The binder covered a largely helical face of its target, a putative PIN-family toxin from a toxin-antitoxin system of the Parcubacteria group. This surface mixed exposed hydrophobic side chains with several acidic ones.

Target sequence: MRAVLDTNVFISALFWTGSPHNVLEKTLEGGFILVISGAILEEIEERLLNKFKFPIADVMSFLEIIVLNSHIAKPNIKLEAVSQDPNDNKIIECAVSGNADYIVTGDKDILELKAFREIKILTPNQFLKIL

Starting binder, 94 residues: MSDEEEERKKAKKLLKEMVERYKYVRDNTEEKIRALMAAAERLLKRDGANNRFRRKLIKIALKMIKKLIDNTPDSVELKERLAELEEEFEEYLD

The two are predicted to dock like this:
């Protein structure tokens, strides 16, 4: 079982207990294969450094744990599946390139698609119910 | 180039180097377990200001270490090293 997590799932997992945190713990436990891309990693990095002002060394330690526990996809395609937010396209592009079965997100615009090709789009809570 | 731009460029370079370093580490291998242990050790030993984010990272790494102990084949050396690392992380959180 292969899944891409939206950037906000990673951020929420760091700040709160709840479904996003539990999804992150499941991948660290080997409960599913986390698919990620350089673009998603860069977005996580930027938010933690610039919006939340965390020290670069600590941010890099978090990203190191994620990278070591994930499969890194290298998207070579451009998609315009969701034209309102380019960051949403990065998530779908990662999922296609990494052969993901699922996208896990709380973003209503992405969730409204319900699926992209064979890729199912679920909330963190919904995803936990199928692990 | 502003100080913020230079820091962002440095962070992007470090991330690229990290991705290149680990893209060849194979899943379910002793090599991966040792890489995870080394990453956890660097986190624990790094000098720096104690803060709530760092404590969150220590807690995340501790959960990872506990899972590695449960899932690691019975190699006496590797499990013993993981158990020692688990204890060090717990002491940090005291």
């Amino acid at each position: 079982m292969r899944a891409v997590l939206d950037t906000n799932v990673f951020i929420s997992a760091l700040f709160w207990t709840g479904s996003p945190h539990n999804v992150l713990e499941k991948t660290l436990e080997g409960g599913f294969i986390l698919v990620i891309s350089g673009a998603i990693l860069e977005e996580i990095e930027e938010r933690l450094l610039n919006k939340f002002k965390f020290p670069i060394a600590d941010v890099m330690s978090f990203l190191e744990i994620i990278v070591l526990n994930s499969h890194i996809a290298k998207p070579n395609i451009k998609l315009e599946a969701v034209s309102q937010d380019p960051n949403d396209n990065k998530i779908i592009e990662c999922a296609v390139s990494g052969n993901a079965d699922y996208i896990v997100t709380g973003d209503k615009d992405i969730l409204e698609l319900k699926a992209f090709r064979e890729i199912k789009i679920l909330t963190p809570n919904q995803f936990l119910k199928i692990l | 180039m502003s100080d913020e731009e230079e820091e962002r460029k440095k962070a992007k370079k470090l991330l690229k180097e990290m991705v290149e370093r680990y893209k060849y580490v194979r899943d379910n291998t002793e090599e991966k377990i040792r890489a995870l242990m080394a990453a956890a050790e660097r986190l624990l030993k790094r000098d720096g200001a104690n803060n709530r984010f760092r404590r969150k990272l220590i807690k995340i790494a501790l959960k990872m270490i506990k899972k590695l102990i449960d899932n690691t084949p019975d190699s006496v050396e590797l499990k013993e090293r993981l158990a020692e690392l688990e204890e060090e992380f717990e002491e940090y959180l005291d």

The binder's first helix lay across target Glu42, Glu45, Met60 and Leu63, its second over Glu64 and Leu68, and its third along Leu14, Glu25, Leu28, Asp58 and Phe62. All structures and binding changes described here were predicted by computation, and none was observed experimentally. Each variant was built on the best design so far, and its changes were kept only if it ranked higher.

## Variant 1: positions 14 and 64

The likely effect of p.Leu14Ile/p.Met64Phe was much weaker predicted binding. Binder Leu14 had only grazed target Met60, whereas isoleucine rested against it. On the third helix, binder Met64 had brushed target Ile65 and Asn69, and phenylalanine pressed against Leu28 and Asn69. Added contact does not explain a loss. The ring may have been too bulky, but the two changes could not be separated.

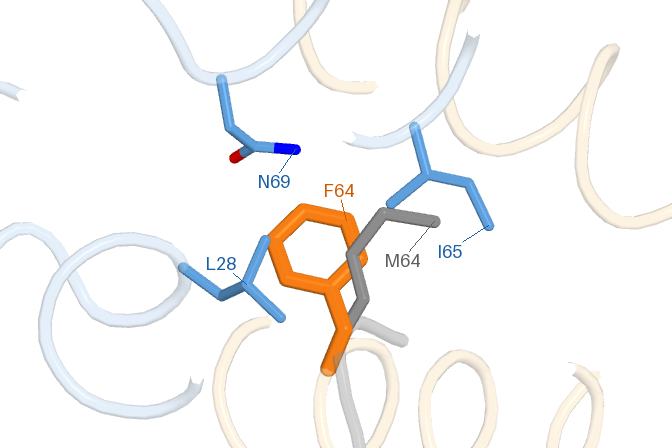
Binder p.Met64Phe beside target Leu28, Ile65 and Asn69, with the old side chain gray, the new one orange and target residues blue. Dashes in these pictures mark polar contacts in a single prediction; the description keeps to bonds found in a majority of the models.

## Variant 2: positions 54 and 71

Modelling p.Arg54Leu/p.Asn71His suggested far poorer binding, though the variant could not be placed on the target with any confidence. Binder Arg54 had formed a salt bridge with target Asp58, which leucine cannot do, while binder Asn71 had made no consistent contact. The missing charge was the more plausible cause.

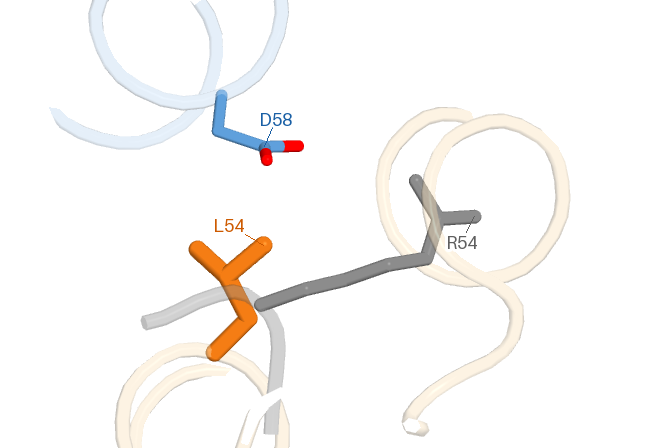
Binder p.Arg54Leu near target Asp58, with the variant superimposed on the earlier design's pose.

## Variant 3: position 64

The p.Met64Ser variant was predicted to bind better and became the best design so far. Like methionine, serine made only glancing contact, in its case with target Leu28 and Asn69. Nearby, binder Leu36 reached target Ile65 and binder Leu43 reached Ser61. A smaller side chain may have let the helices settle closer, consistent with the poor showing of the variant carrying phenylalanine here.

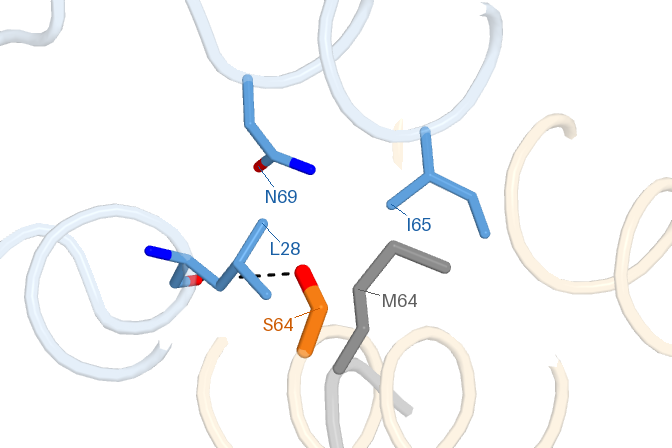
Binder p.Met64Ser with target Leu28, Ile65 and Asn69.

## Variant 4: positions 53 and 57

For predicted binding, p.Phe53Leu/p.Leu57Gln was strongly detrimental. Binder Phe53 had sat against target Leu14, Phe54 and Asp58, and binder Leu57 against Asp58 and Phe62. The binder now adopted a different pose, in which its Leu53 found no stable partner and its Gln57 lay against target Pro55 and Ala57, hydrogen bonding to the Ile56 backbone. A polar amide probably suited the hydrophobic surface at target Phe62 poorly, although neither change was isolated here.

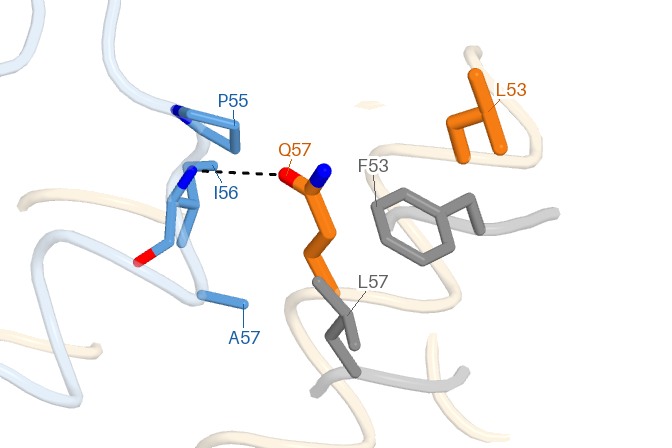
Binder p.Phe53Leu/p.Leu57Gln with target Pro55, Ile56 and Ala57, the old binder superimposed on the new pose.

## Variant 5: positions 39 and 54

Built from the best design so far, p.Ala39Leu/p.Arg54Gly was computed to be the weaker binder. On the second helix, leucine contacted target Ser61, Glu64 and Ile65, where alanine had just skimmed Glu64. Glycine, however, gave up the salt bridge to target Asp58 and tends to destabilize helices. Both variants lacking binder Arg54 had now fared badly, suggesting that this charge pair mattered.

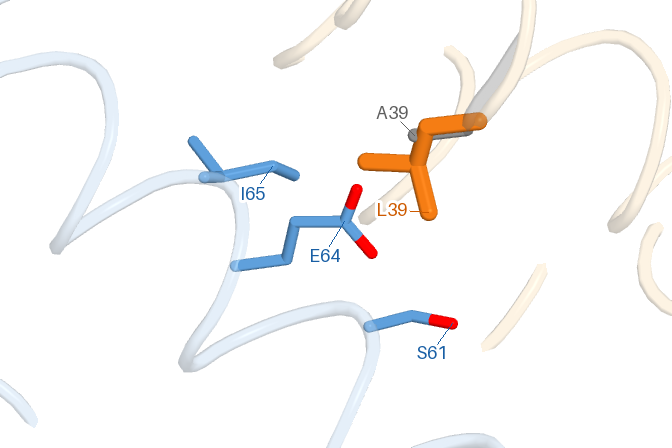
Binder p.Ala39Leu with target Ser61, Glu64 and Ile65.

## Variant 6: position 32

The expected effect of p.Lys32Ile was binding neither stronger nor weaker. The lysine, on the binder's second helix, had leaned on target Asn69, and isoleucine leaned on Leu68 instead. Binder Arg46 also lost its hydrogen bond to the target Ala57 backbone. The new hydrophobic pairing apparently brought no net benefit.

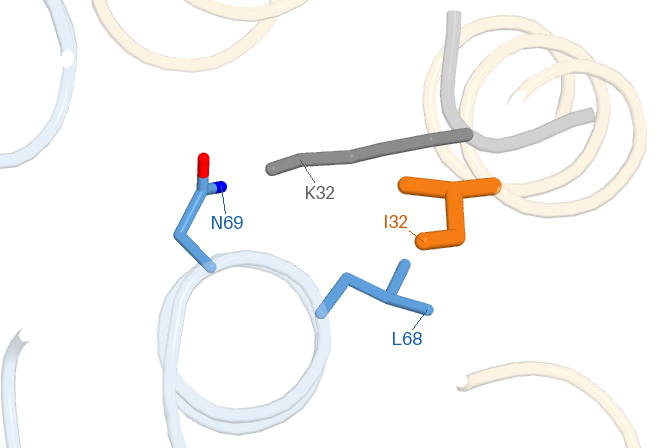
Binder p.Lys32Ile with target Leu68 and Asn69.

## Variant 7: position 18

Modelling p.Met18Phe pointed to much poorer binding. Methionine, on the binder's first helix, had fitted against target Leu63 and Glu64. Phenylalanine kept Glu64 but exchanged Leu63 for Met60. A flexible, unbranched chain can follow the side of a helix in ways a rigid ring cannot, which may explain why this single change cost so much.

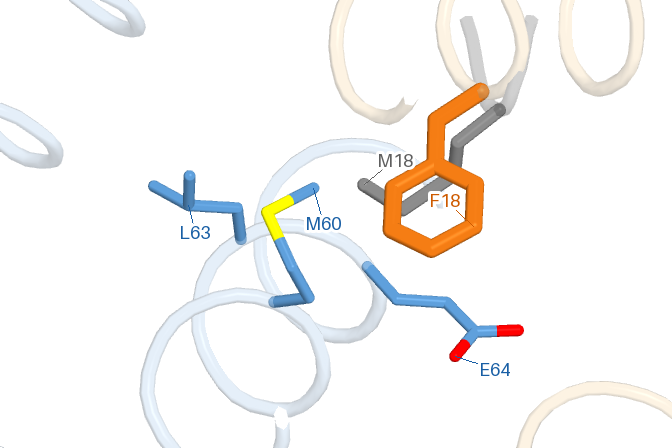
Binder p.Met18Phe with target Met60, Leu63 and Glu64.

## Variant 8: position 12

The p.Lys12His variant was predicted to bind about as well as the best design so far. Binder Lys12 had scarcely reached target Glu45. Histidine lay against target Glu42, with a backbone hydrogen bond to Glu45. Being mostly uncharged at neutral pH, it probably drew little advantage from these two acids.

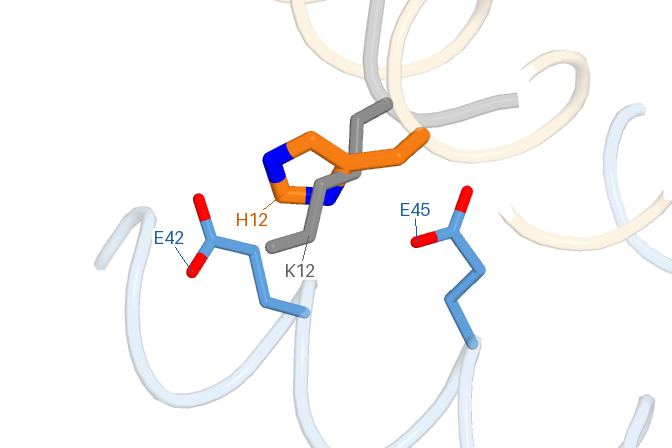
Binder p.Lys12His with target Glu42 and Glu45.

## Variant 9: positions 36 and 57

As far as modelled binding went, p.Leu36Phe/p.Leu57Met was neutral. Binder Phe36 kept the leucine's contacts with target Ile65 and Leu68 and added Asn69. Binder Met57 retained target Phe62, trading Asp58 for Leu14 and Ile65. Meanwhile, binder Arg46 lost hydrogen bonds to target Ala57 and Ser61, perhaps offsetting the added packing. The result fitted the idea that position 57 needed hydrophobic character more than one exact shape.

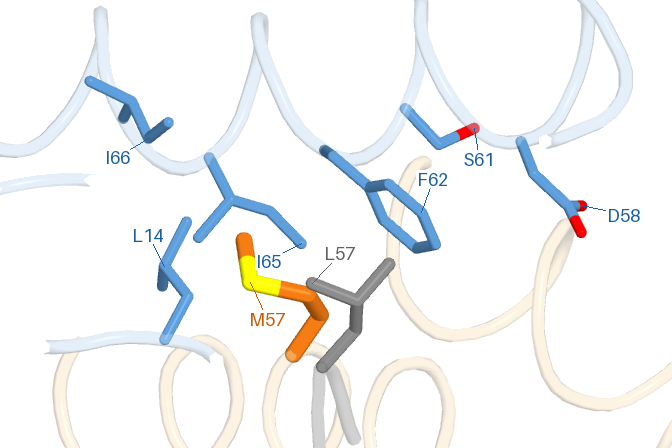
Binder p.Leu57Met with target Leu14, Asp58, Ser61, Phe62, Ile65 and Ile66.

## Variant 10: positions 15 and 32

Derived from the best design so far, p.Leu15Tyr/p.Lys32Leu was the weaker binder in prediction. Binder Leu15 had nestled among target Leu41, Glu42, Glu45 and Leu63, whereas tyrosine contacted only Met60. Binder Leu32 shifted from target Asn69 to Leu68, just as the harmless isoleucine had. Suspicion therefore fell on the tyrosine, which was probably too large for the leucine's niche.

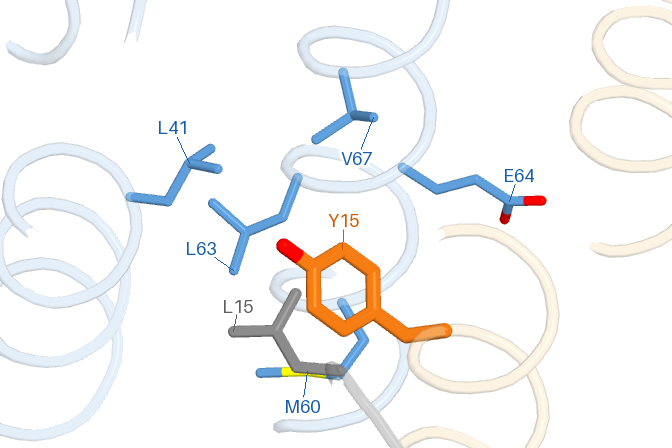
Binder p.Leu15Tyr with target Leu41, Met60, Leu63, Glu64 and Val67, the old binder superimposed on the new pose.

## Variant 11: positions 8 and 14

The likely effect of p.Arg8Asp/p.Leu14Tyr was little change in predicted binding. Binder Arg8 had lightly touched target Asn50, and aspartate put a negative charge near Glu45. Binder Tyr14 rested on target Met60, as leucine had. The like charges carried no evident penalty, perhaps because they lay at the rim of the interface, where water could screen them.

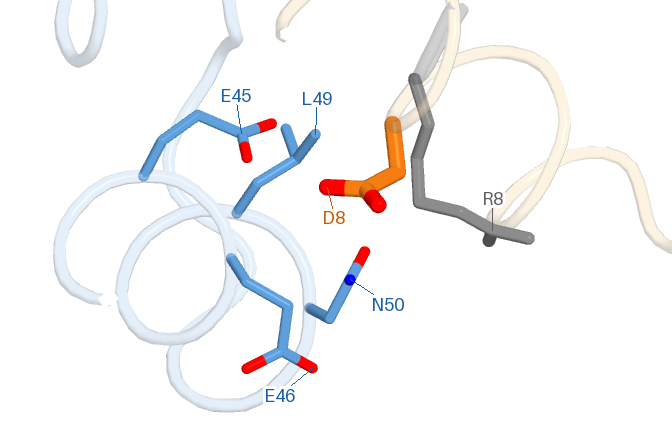
Binder p.Arg8Asp with target Glu45, Glu46, Leu49 and Asn50.

## Variant 12: positions 14 and 63

Modelling p.Leu14Ile/p.Lys63Glu indicated poorer binding. Binder Ile14 preserved the contact with target Met60. On the third helix, glutamate replaced the salt bridge from binder Lys63 to target Glu25 with two neighbouring negative charges. Repulsion was the natural explanation, although both variants containing binder Ile14 had lost ground, so it may have contributed too.

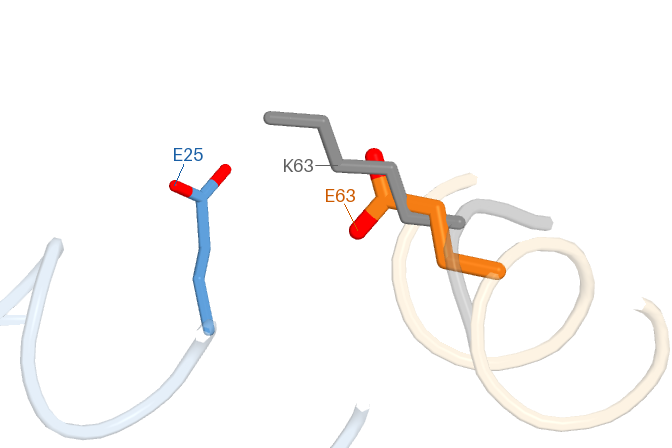
Binder p.Lys63Glu facing target Glu25.

## Variant 13: positions 18 and 22

The p.Met18Phe/p.Tyr22Phe variant was predicted to bind far worse than the best design so far. Binder Phe18 touched only target Met60, having left Leu63 and Glu64. Without its hydroxyl, binder residue 22 lost a hydrogen bond to target Glu64, and it also lost contact with Val67 while still resting on Glu64 and Leu68. Since p.Met18Phe alone had produced a large loss, this said little about the hydroxyl's worth.

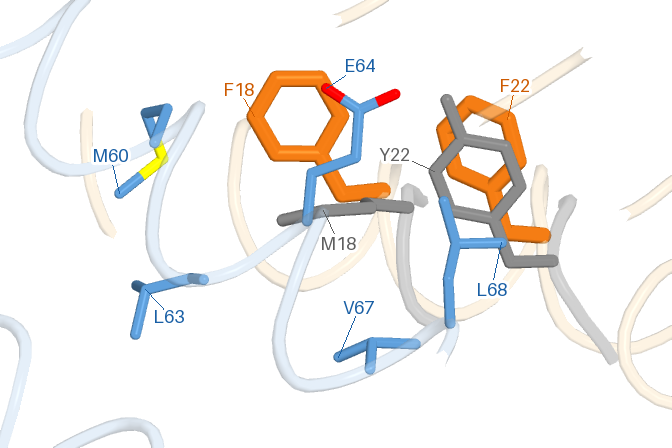
Binder p.Met18Phe/p.Tyr22Phe with target Met60, Leu63, Glu64, Val67 and Leu68.

## Variant 14: positions 26 and 60

For computed binding, p.Arg26Glu/p.Ile60Phe was beneficial, and both changes joined Ser64 in the best design so far. Binder Arg26 had lain on target Val67 and Leu68 and hydrogen bonded to the Ser70 backbone, whereas glutamate touched and hydrogen bonded to His71. Binder Ile60 had reached only target Leu28, but phenylalanine spread across His21, Leu24, Leu28 and Phe62. The ring seemed to fill an underused, largely hydrophobic hollow, though either change could have helped.

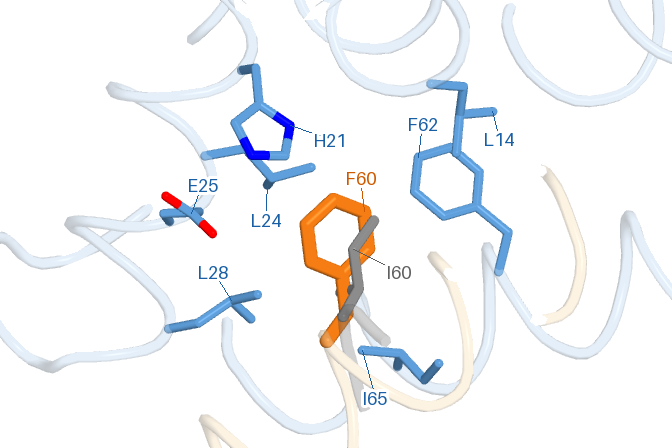
Binder p.Ile60Phe with target Leu14, His21, Leu24, Glu25, Leu28, Phe62 and Ile65.

## Variant 15: positions 14 and 53

Made from this updated design, p.Leu14Arg/p.Phe53Leu was predicted to be neither stronger nor weaker. Binder Arg14 still lay on target Met60, presumably through the aliphatic part of its side chain. Binder Leu53 kept the phenylalanine's partners, target Leu14, Phe54 and Asp58. That tolerance made glutamine at position 57 the likelier cause of the loss in variant 4.

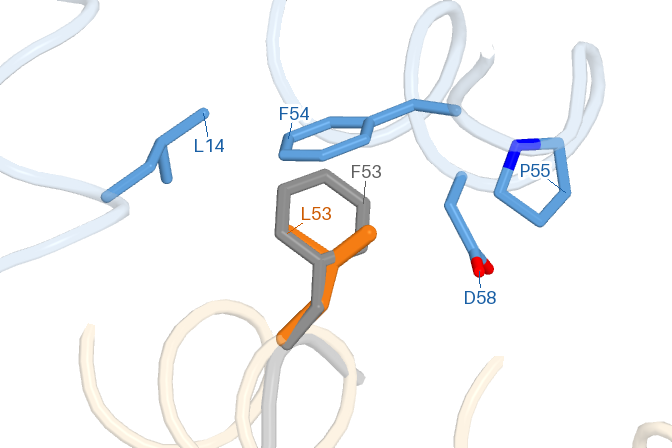
Binder p.Phe53Leu with target Leu14, Phe54, Pro55 and Asp58.

## Variant 16: position 26

The expected effect of p.Glu26Tyr was essentially unchanged binding. Tyrosine gave up the glutamate's hydrogen bond and packing with target His71 and found no lasting replacement. That interaction therefore looked dispensable, which pointed to binder Phe60 as the main source of the gain in variant 14.

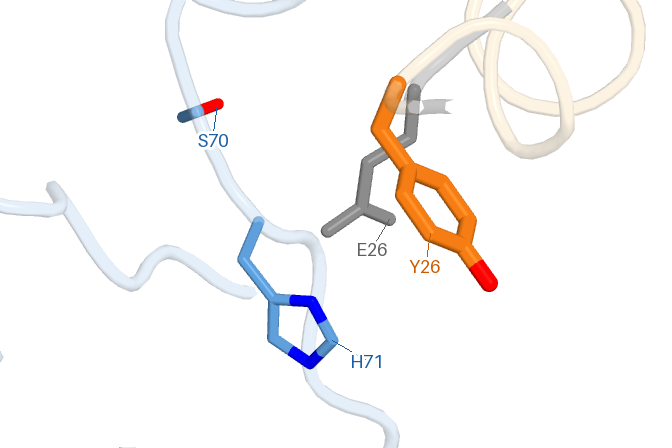
Binder p.Glu26Tyr near target Ser70 and His71.

## Variant 17: positions 12 and 22

Modelling p.Lys12Arg/p.Tyr22Gln suggested better binding, and both changes were carried forward. Where lysine had hardly touched target Glu45, binder Arg12 formed salt bridges with both Glu42 and Glu45. Unlike histidine, arginine offers a long reach and a broad, dependably charged tip. Binder Gln22 surrendered the tyrosine's hydrogen bond to target Glu64 but bonded to the backbone of Val67 and Ser70, while lying against Val67, Leu68 and Ile72. Both changes made chemical sense, and neither was tested alone.

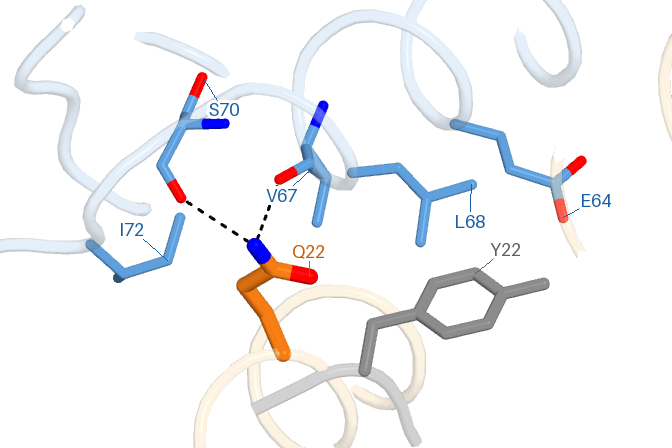
Binder p.Tyr22Gln with target Glu64, Val67, Leu68, Ser70 and Ile72.

## Variant 18: positions 20 and 61

The p.Glu20Asp/p.Ala61Met variant was predicted to bind worse than the best design so far. The shorter aspartate lost the glutamate's faint contact with target Lys74. Methionine, on the third helix, added target Ser61 to the alanine's contact with Ile65. Elsewhere, binder Leu36 left target Ile65, and binder Arg46 and Arg52 lost hydrogen bonds to the target backbone. Crowding by methionine might account for this, though the aspartate could not be excluded.

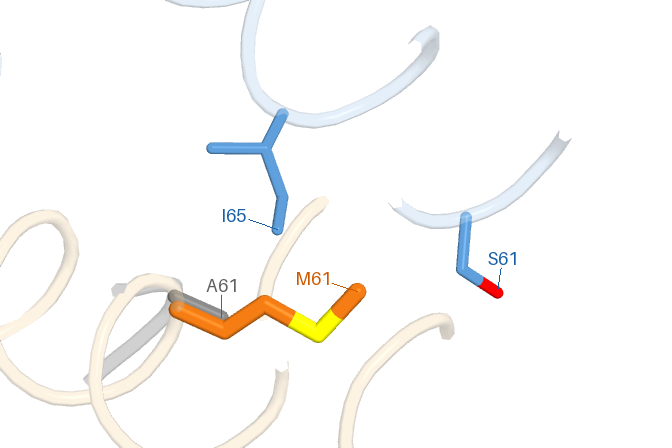
Binder p.Ala61Met with target Ser61 and Ile65.

## Variant 19: position 53

As far as predicted binding went, p.Phe53Leu on its own was neutral and was not kept. Leucine again covered target Leu14, Phe54 and Asp58, as phenylalanine had. This patch apparently accepted a medium-sized hydrophobic side chain as readily as an aromatic ring.

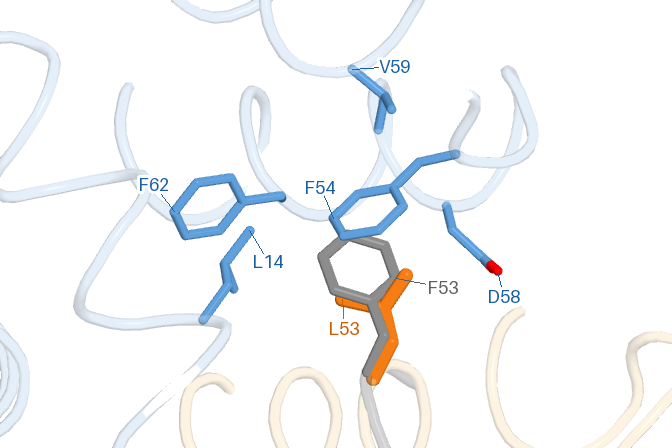
Binder p.Phe53Leu with target Leu14, Phe54, Asp58, Val59 and Phe62.

## The final design and the target's preferences

The best design overall was variant 17, which differed from the start by p.Lys12Arg/p.Tyr22Gln/p.Arg26Glu/p.Ile60Phe/p.Met64Ser. It was predicted to bind far better than the starting design, with a confidently modelled interface.

Final binder: MSDEEEERKKARKLLKEMVERQKYVEDNTEEKIRALMAAAERLLKRDGANNRFRRKLIKFALKSIKKLIDNTPDSVELKERLAELEEEFEEYLD

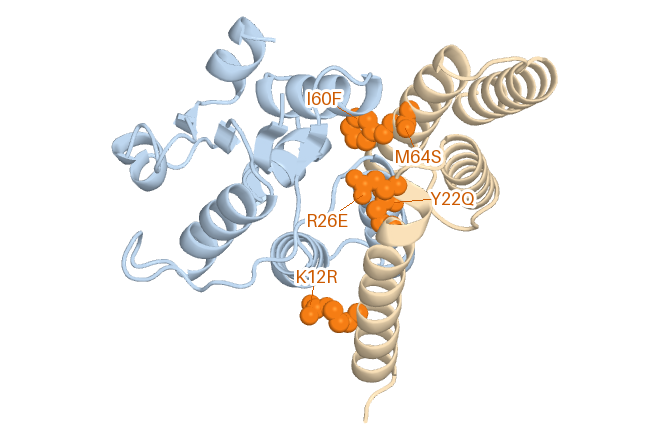
The whole final complex, with the target pale blue, the binder pale orange and side chains that differ from the start shown as orange spheres.

The predictions favored hydrophobic side chains matched in size to their sites. On the binder's third helix, that meant phenylalanine at 60 against target His21, Leu24, Leu28 and Phe62, leucine or methionine at 57, and phenylalanine or leucine at 53. Beside these, small residues did best, with serine at 64 and probably alanine at 61. On the first helix, Leu15 and Met18 were preferred to aromatic rings.

Around this core, the predictions favored positive charges facing the target's acids: binder Arg54 opposite Asp58, Lys63 opposite Glu25 and Glu29, and Arg12 opposite Glu42 and Glu45. Arg12 arrived together with binder Gln22, whose amide reached the target backbone at Val67 and Ser70. Binder Arg42 and Arg46 also paired with target Glu64 and Asp58, but were never varied. Binder positions 8, 26 and 32 appeared permissive, and 14 tolerated tyrosine or arginine.

The clearest thing to avoid was phenylalanine at binder position 18. On the evidence of paired changes, the predictions also disfavored bulk at 15, 61 or 64, a polar residue at 57, an acid at 63 and removal of the arginine at 54.